Client: The surface my binder covers is a stretch of strands with loops and a short helix beside it, on a DUF4920 domain-containing protein from Flavobacteriaceae.

The target sequence is MKGFNILLVVLFVSFSSVGQDSQGNENGLKSYGAAITLENTKEAKHMLDAYHTMTAADTLQTKFTARVKEVCKVKGCWMKLDMANGEEVMVRFKDYGFFMPTDIEGKDVVVNGLAFVEEMNVEDQRHYAKDGGASDEEIGKIVTPKRTLGFEADGVLLKQ

The starting design, a 63-residue minibinder, is QELSDEVYEGLIQGYKEYKEQGMSKEEMKKRLKAYILSYKDKLSSEEMLDLFFFMKSMIYPKR

In silico complex, binder last:
């Protein structure tokens, strides 16, 4: 079995993966992942209201539109969506089978998939912070649970 | 920052490879945690915590 040594990840990859595929509508929409429609698309504010009713035990199959706040600059392997009131959603892609272009900040998308909320309690945060080399002063500032609004997209429409 | 984006990508690639190998979640966590830790002197404490959070979410999805 070929070992994966993450510490040697600096290898140049001559093989560019062509896994990015734009198969979209001609109406100024580019499709990524599974094909989806615009029907029953929630606005960002309504989707944020839904997130606020959820706990870490909840998932919600849904579709919503929002503006891209940030995208991973290496391969578009995650993106953050701007929701109402400055809150954001961290989007990952189902099975990591597709990624987004890296130049989409400020554009609107529609995402279809599973909404969820994740929370890391203070104890776990402090444990990881200590392992990562945080000072006692930095650790002492960790006093509330860290809550992340998450989304696993099986399909995305990019509005150009 | 761009360095943290590279670490996210490496984390995802490592996860996919380990999962394909049938590695246990406990062993994946051990290896991916070590990968993140190899960057501790090059990333802020906040960036490190975000990476650990992402790693945990990827290995132990609650969905």
């Amino acid at each position: 079995m070929k070992g994966f040594n993450i510490l040697l990840v600096v290898l140049f990859v001559s093989f560019s993966s062509v896994g990015q595929d734009s198969q979209g509508n001609e109406n100024g929409l580019k499709s990524y992942g599974a094909a989806i429609t615009l029907e029953n698309t929630k606005e960002a504010k309504h989707m944020l209201d839904a997130y606020h009713t959820m706990t870490a035990a909840d998932t919600l199959q849904t579709k919503f539109t929002a503006r891209v706040k940030e995208v991973c600059k290496v391969k578009g392997c995650w993106m953050k969506l701007d929701m109402a009131n400055g809150e954001e959603v961290m989007v990952r892609f189902k099975d990591y089978g597709f990624f987004m272009p890296t130049d989409i900040e400020g554009k609107d998308v529609v995402v279809n998939g599973l909404a969820f909320v994740e929370e890391m309690n203070v104890e776990d945060q402090r444990h990881y912070a200590k392992d990562g080399g945080a000072s006692d002063e930095e650790i002492g500032k960790i006093v509330t649970p860290k809550r992340t609004l998450g989304f696993e997209a099986d399909g995305v429409l990019l509005k150009q | 920052q761009e360095l943290s984006d590279e670490v996210y990508e490496g984390l995802i690639q490592g996860y996919k490879e380990y999962k394909e190998q049938g590695m246990s979640k406990e062993e994946m966590k051990k290896r991916l945690k070590a990968y993140i830790l190899s960057y501790k002197d090059k990333l802020s404490s906040e960036e490190m915590l975000d990476l650990f959070f992402f790693m945990k979410s990827m290995i132990y999805p609650k969905r």

Consultant: The binder's helix 1 lies along the target's C72 to W78 loop and Y96, helix 2 meets D131, and helix 3 crosses the strands around R92, E118 and K146. All structures and binding effects here are computed, not measured. Each candidate is compared with the parent, the best design so far.

Client: Take binder replacement D5->E. The aspartate rests on target C72 and hydrogen-bonds to the K73 backbone.

Consultant: That is predicted to be harmful. Glutamate keeps both contacts, but binder E6 leaves target V74. The longer side chain may shift the helix against the loop.

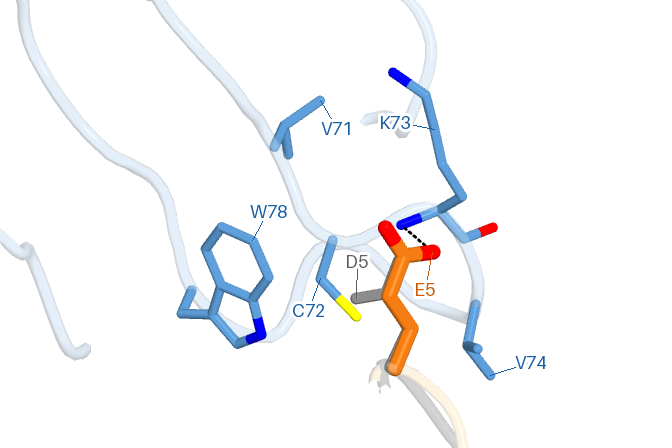
D5->E near target C72, K73 and V74, with the old side chain gray, the new one orange and target residues blue. Here and below, any dashes link polar atoms that lie close in one sampled model; the text counts only contacts that most of the models share.

Client: What about E6->Q, where the glutamate lies against target V74?

Consultant: It is predicted to be harmless. Glutamine covers V74 too, so the charge seems dispensable. The parent stays.

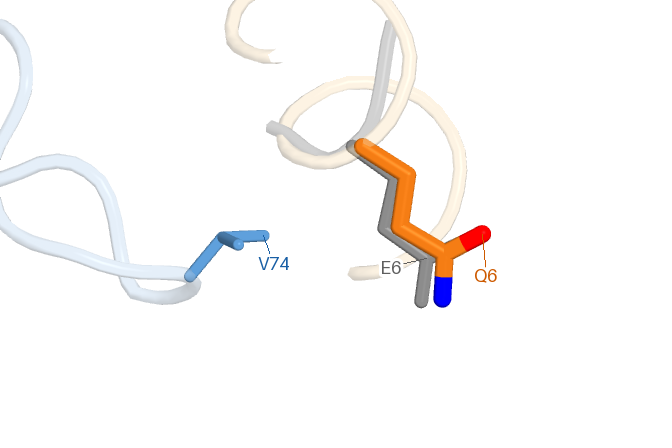
E6->Q beside target V74.

Client: And Q21->M, K33->N and F52->D together? Q21 has no steady contact, K33 forms a salt bridge with target D131, and F52 leans on target Y128.

Consultant: Predicted binding is far weaker, and no reliable bound arrangement emerges. Losing both the salt bridge and the aromatic contact could undo the hold on the target's helix, but no single replacement can be blamed.

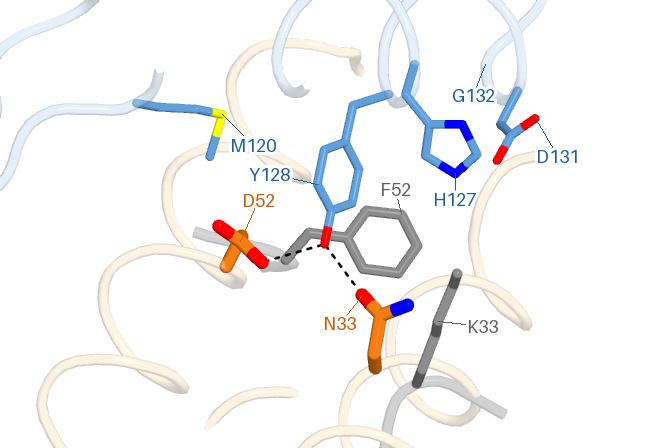
F52->D and K33->N near target Y128 and D131.

Client: Consider F53->Y. The phenylalanine sits among target E118, E119, M120, K146 and T148.

Consultant: The replacement is predicted to diminish binding. Tyrosine hydrogen-bonds to T148 and the E118 backbone while losing its packing on E119. Those bonds may not repay stripping water from the hydroxyl in this setting.

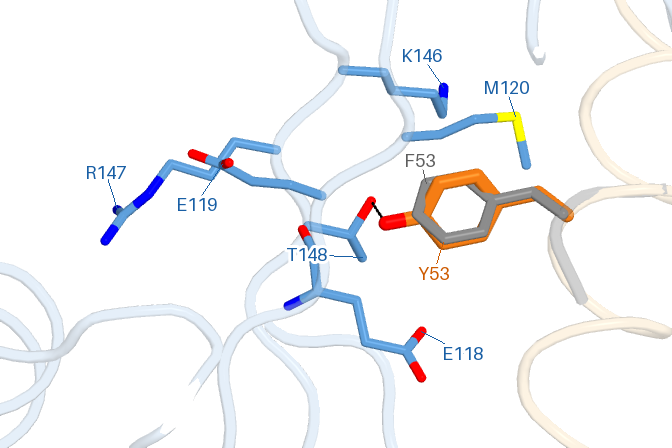
F53->Y among target E118, M120, K146 and T148.

Client: Suppose F53->M comes with S4->K and K33->Y. F53 and K33 have the contacts just described, and S4 has no steady partner.

Consultant: This candidate is predicted to be helpful and becomes the parent. K4 forms a salt bridge with target E70, despite nearby K80. Y33 lies on Y128 and hydrogen-bonds to D131, while M53 fits against E118, M120 and K146. The added charge pair or methionine's flexibility could help, though neither is tested alone.

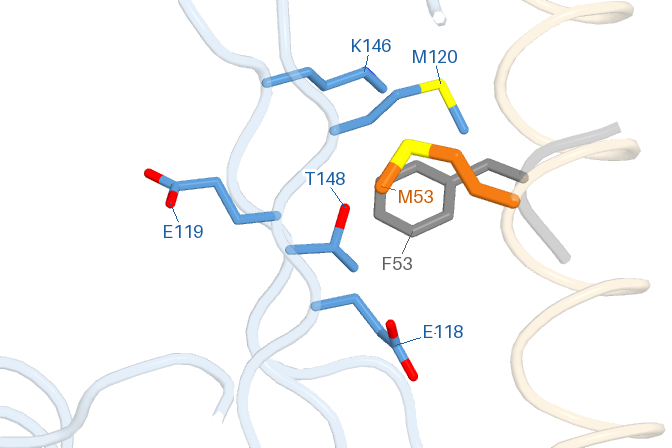
F53->M beside target E118, M120 and K146.

Client: How do Y8->M, Y33->K and S57->F fare? Y8 touches target W78 and M90, Y33 holds Y128 and D131, and S57 hydrogen-bonds to R92 and E118.

Consultant: Together they are predicted to be harmful. M8 keeps only W78, K33 pairs with D131, and F57 rests on E118 without serine's hydrogen bonds. Binder K4 and D5 also lose contacts, so the cost may be spread across the interface.

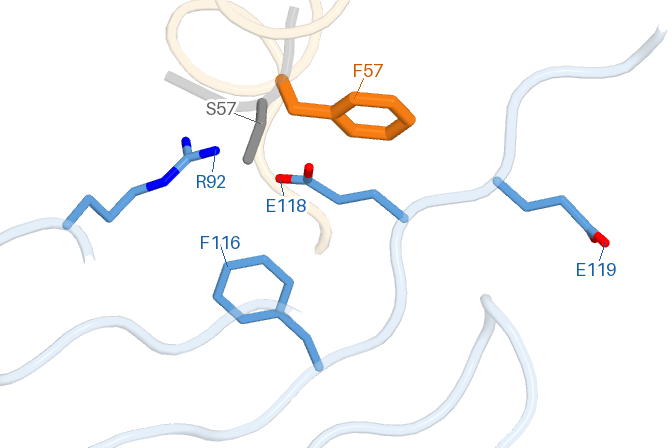
S57->F near target R92 and E118.

Client: What does Q13->L do? The glutamine only grazes target K75.

Consultant: Predicted binding is weaker. Leucine merely brushes F99, and binder S57 loses hydrogen bonds to R92 and E118. The local contacts don't explain that distant effect.

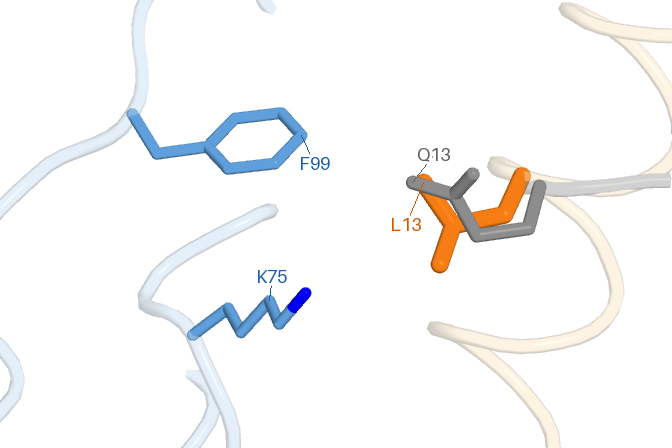
Q13->L near target K75 and F99.

Client: Then E9->F, where the glutamate lies on target V74 and forms a salt bridge with K75?

Consultant: It is predicted to boost binding, so F9 joins the parent. The ring covers V74, K75 and now C77. Burying this nonpolar surface, including lysine's carbon chain, is probably worth more than an exposed salt bridge.

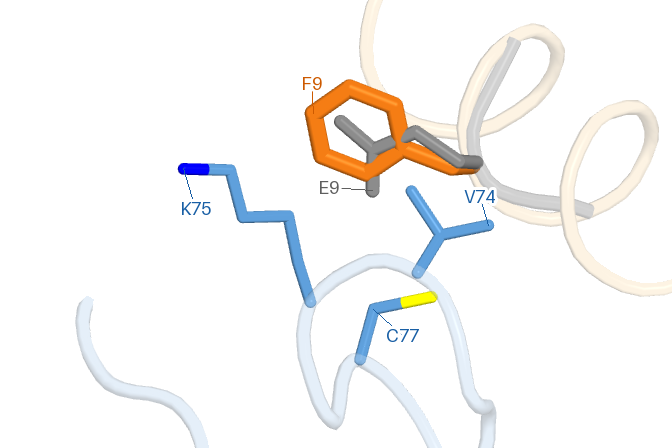
E9->F against target V74, K75 and C77.

Client: Take G14->K, K56->R and S57->N. In this parent G14 and K56 have no steady partner, while S57 bonds to target R92 and E118.

Consultant: Predicted binding is stronger, and all three carry forward. R56 lies on M120, hydrogen-bonds to the E119 backbone and forms a salt bridge with D124. N57 keeps a bond to R92 and reaches F116, while K14 stays off the target. Arginine's broad charged tip plausibly suits this acidic patch, but the credit belongs to the set.

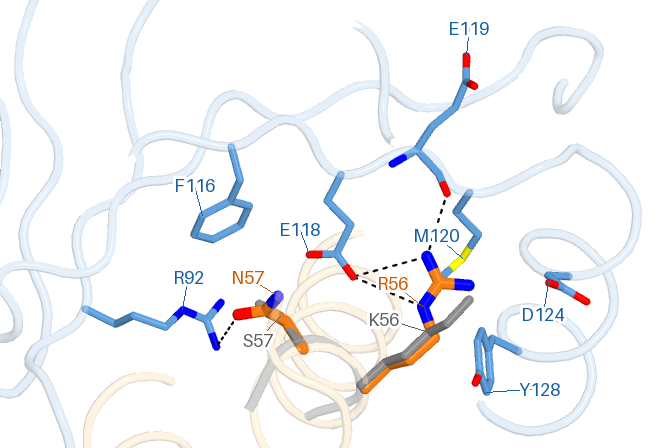
S57->N and K56->R near target R92, F116, E119, M120 and D124.

Client: What about L37->F? The leucine rests on target D131.

Consultant: Predicted binding is about the same, and the parent stands. Phenylalanine also meets just D131, so its extra bulk apparently finds little to cover.

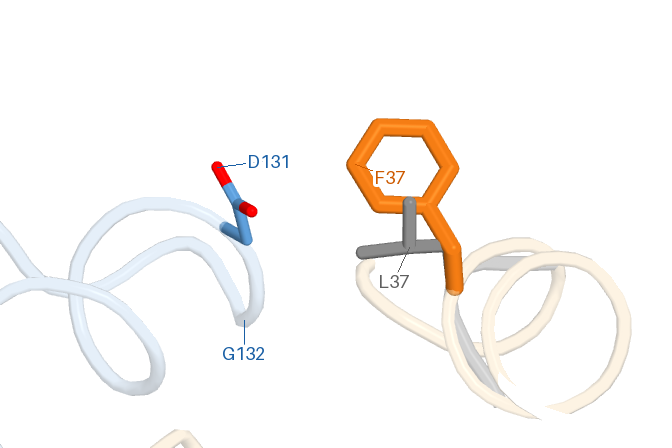
L37->F beside target D131 and G132.

Client: And E6->L, Y33->F and F54->M? E6 skims target V74, Y33 lies on Y128 and bonds to D131, and F54 sits against M90, R92 and Y96.

Consultant: The set is predicted to diminish binding. L6 settles on V74, but F33 cannot hydrogen-bond to D131 and M54 scarcely reaches M90. Either loss might contribute, as might helix 1 losing contacts with target E70, K73 and Y96.

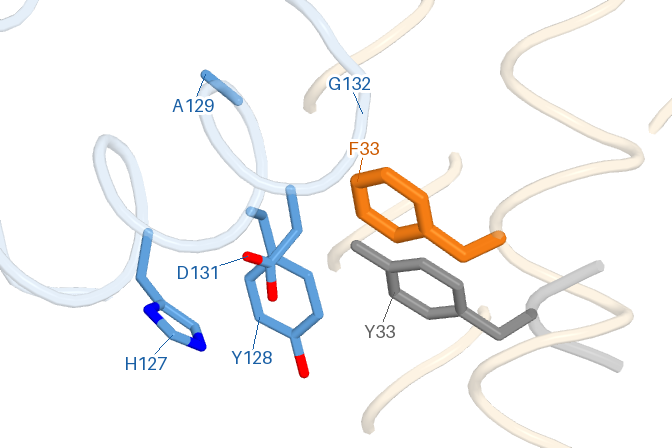
Y33->F beside target Y128 and D131.

Client: Consider M53->I, F54->N and N57->Y. M53 contacts target E118 to M120 and K146, F54 covers M90, R92 and Y96, and N57 meets R92, F116 and E118.

Consultant: They are predicted to be harmless, with no gain to keep. I53 retains M120 and K146, N54 hydrogen-bonds to R92, and Y57 lies on R92 and F116 while bonding to E152. The new polar contacts may offset the lost packing.

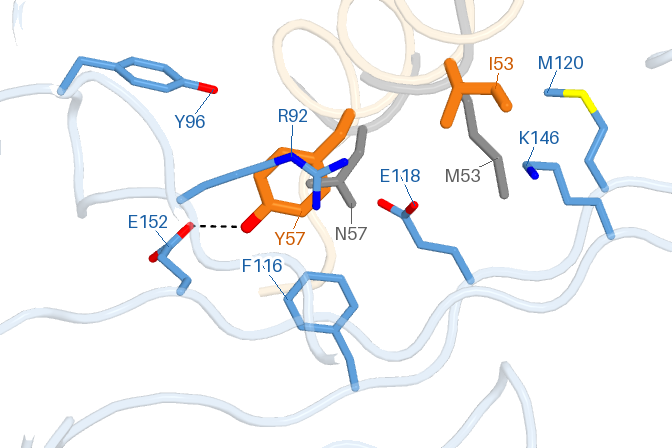
N57->Y and M53->I near target R92, F116, M120, K146 and E152.

Client: How about E2->D, where the glutamate hardly reaches target V74?

Consultant: No real change in binding is predicted. Aspartate finds no steady partner, and there seems to be little to lose here.

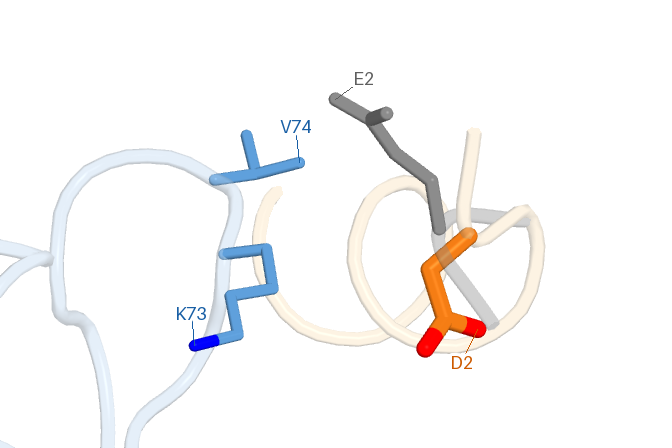
E2->D near target K73 and V74.

Client: Suppose Y8->Q, M53->Y and N57->F come together. Y8 leans on target W78, M53 on E118 to M120 and K146, and N57 on R92, F116 and E118.

Consultant: Predicted binding holds level, so the parent remains. Q8 hydrogen-bonds to W78, Y53 reaches Q125 and Y128, and F57 spreads over M90, R92, F116 and T148. Lost contacts at binder K4 and D5 may cancel that coverage. Y53 and F57 each appear in earlier candidates predicted to be weaker, so their effects probably depend on their neighbors.

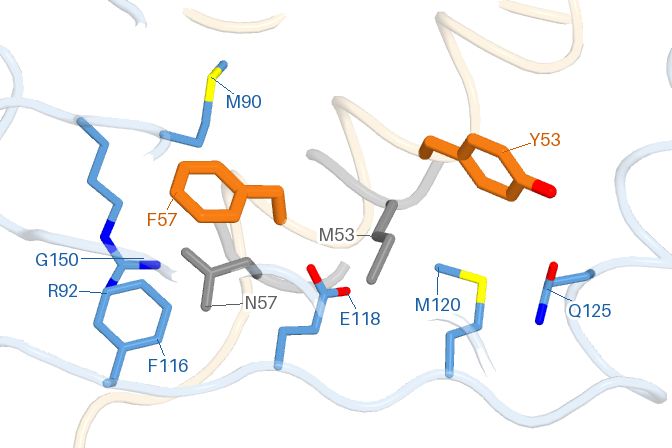
N57->F and M53->Y near target M90, R92, F116, M120 and Q125.

Client: And E2->N, replacing that same glutamate at the edge of target V74?

Consultant: It is predicted to be harmless. Asparagine touches K73, apparently too peripheral a contact to matter.

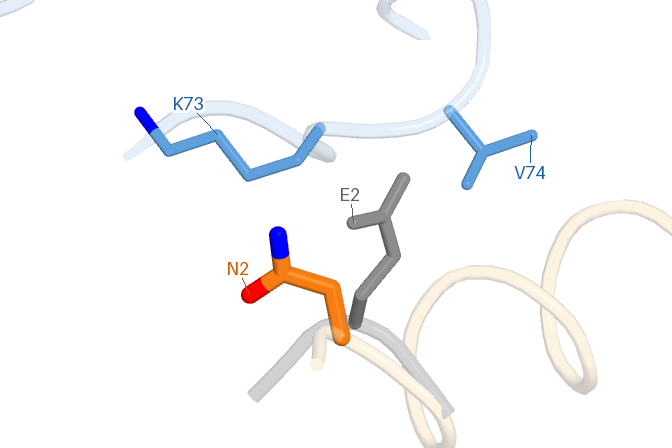
E2->N beside target K73 and V74.

Client: What of F9->W, S45->Y and F52->E? F9 covers target V74, K75 and C77, S45 hydrogen-bonds to E138, and F52 lies on Y128.

Consultant: Predicted binding is essentially unchanged, and nothing carries forward. W9 adds F99, Y45 rests on E138 without the bond, and E52 still meets Y128. Gains and losses may balance, but an acid at 52 is evidently tolerable in this company.

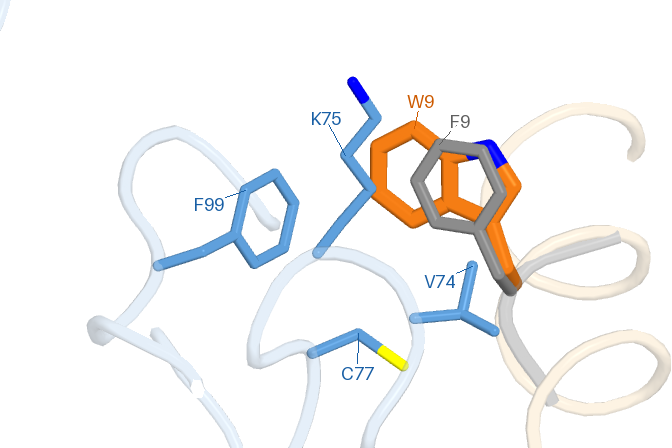
F9->W against target V74, K75, C77 and F99.

Client: Take Y8->W, K16->D and M53->A. Y8 touches target W78, K16 lies on Y96 and bonds to its backbone, and M53 sits against E118 to M120 and K146.

Consultant: This candidate is predicted to be very harmful. W8 keeps W78 and adds M90, but D16 gives up Y96 and only brushes D95, a like charge. A53 hardly reaches M120 and K146. The two shortened side chains are the likely causes, in unknown shares.

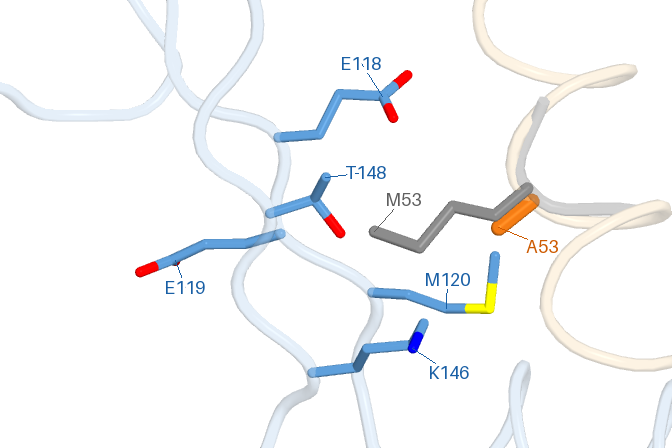
M53->A near target E118, M120 and K146.

Client: How about L37->F, S45->K and M53->Q? L37 touches target D131, S45 bonds to E138, and M53 has those same partners.

Consultant: They are predicted to be harmless, leaving the parent in place. F37 stays on D131, K45 moves to G133 and A134, and Q53 lies on E118 and M120 while bonding to T148. Glutamine may be long enough to stand in for methionine.

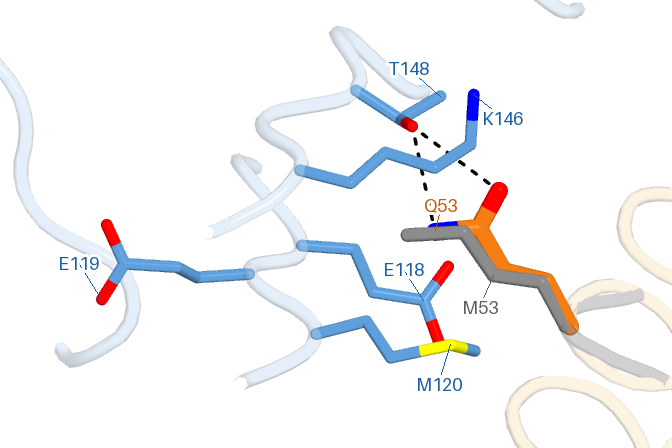
M53->Q among target E118, M120 and T148.

Client: And Y33->K alone? The tyrosine lies on target Y128 and hydrogen-bonds to D131.

Consultant: Predicted binding is about equal, so Y33 stays. Lysine touches both residues and forms a salt bridge with D131. This hints that the earlier gain alongside K33->Y owes more to K4 or M53, although the parent has since changed.

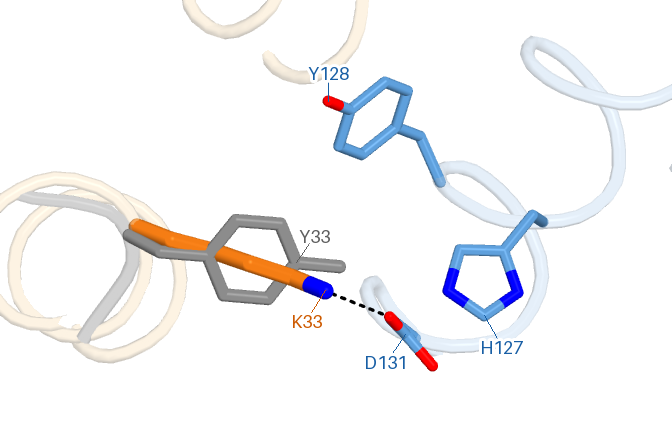
Y33->K beside target Y128 and D131.

Client: Which design comes out best overall?

Consultant: The one carrying S4->K, E9->F, G14->K, K33->Y, F53->M, K56->R and S57->N. Its modelled interface is confident, and its predicted binding is far stronger than the starting design's.

Its sequence is QELKDEVYFGLIQKYKEYKEQGMSKEEMKKRLYAYILSYKDKLSSEEMLDLFMFMRNMIYPKR

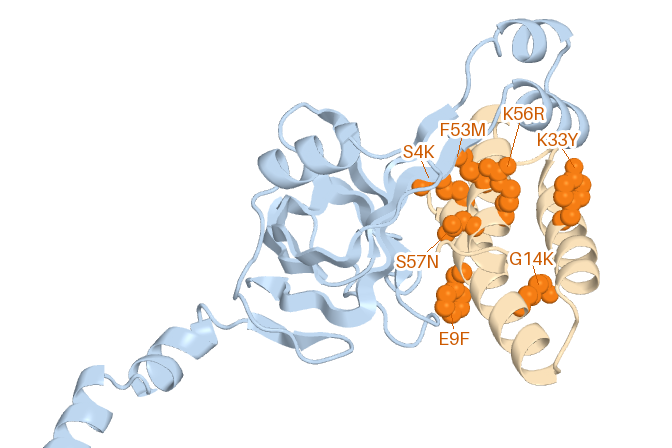
The whole final complex, with the target pale blue, the binder pale orange and side chains that differ from the start as orange spheres.

Client: So what does this target want from a binder?

Consultant: On helix 1, the predictions favor an aromatic ring at binder position 9 over target V74, K75 and C77, the only gain traced to a single replacement. They also favor aspartate over glutamate at 5 and glutamine over leucine at 13. The best design adds K4 near target E70, Y8 on W78 and K16 on Y96.

On helix 2, position 33 does equally well with tyrosine or lysine, both able to bond to target D131. On helix 3, the favored combination has a sizable side chain such as methionine at 53 against target M120 and K146, arginine at 56 toward D124, and F54 and N57 around R92, though other residues can share that work.

The predictions argue against shortening 16 and 53 together, or putting short polar residues at both 33 and 52, with the caution that each comes from a grouped change. Binder positions 2, 6 and 37 show little to gain from the replacements tried.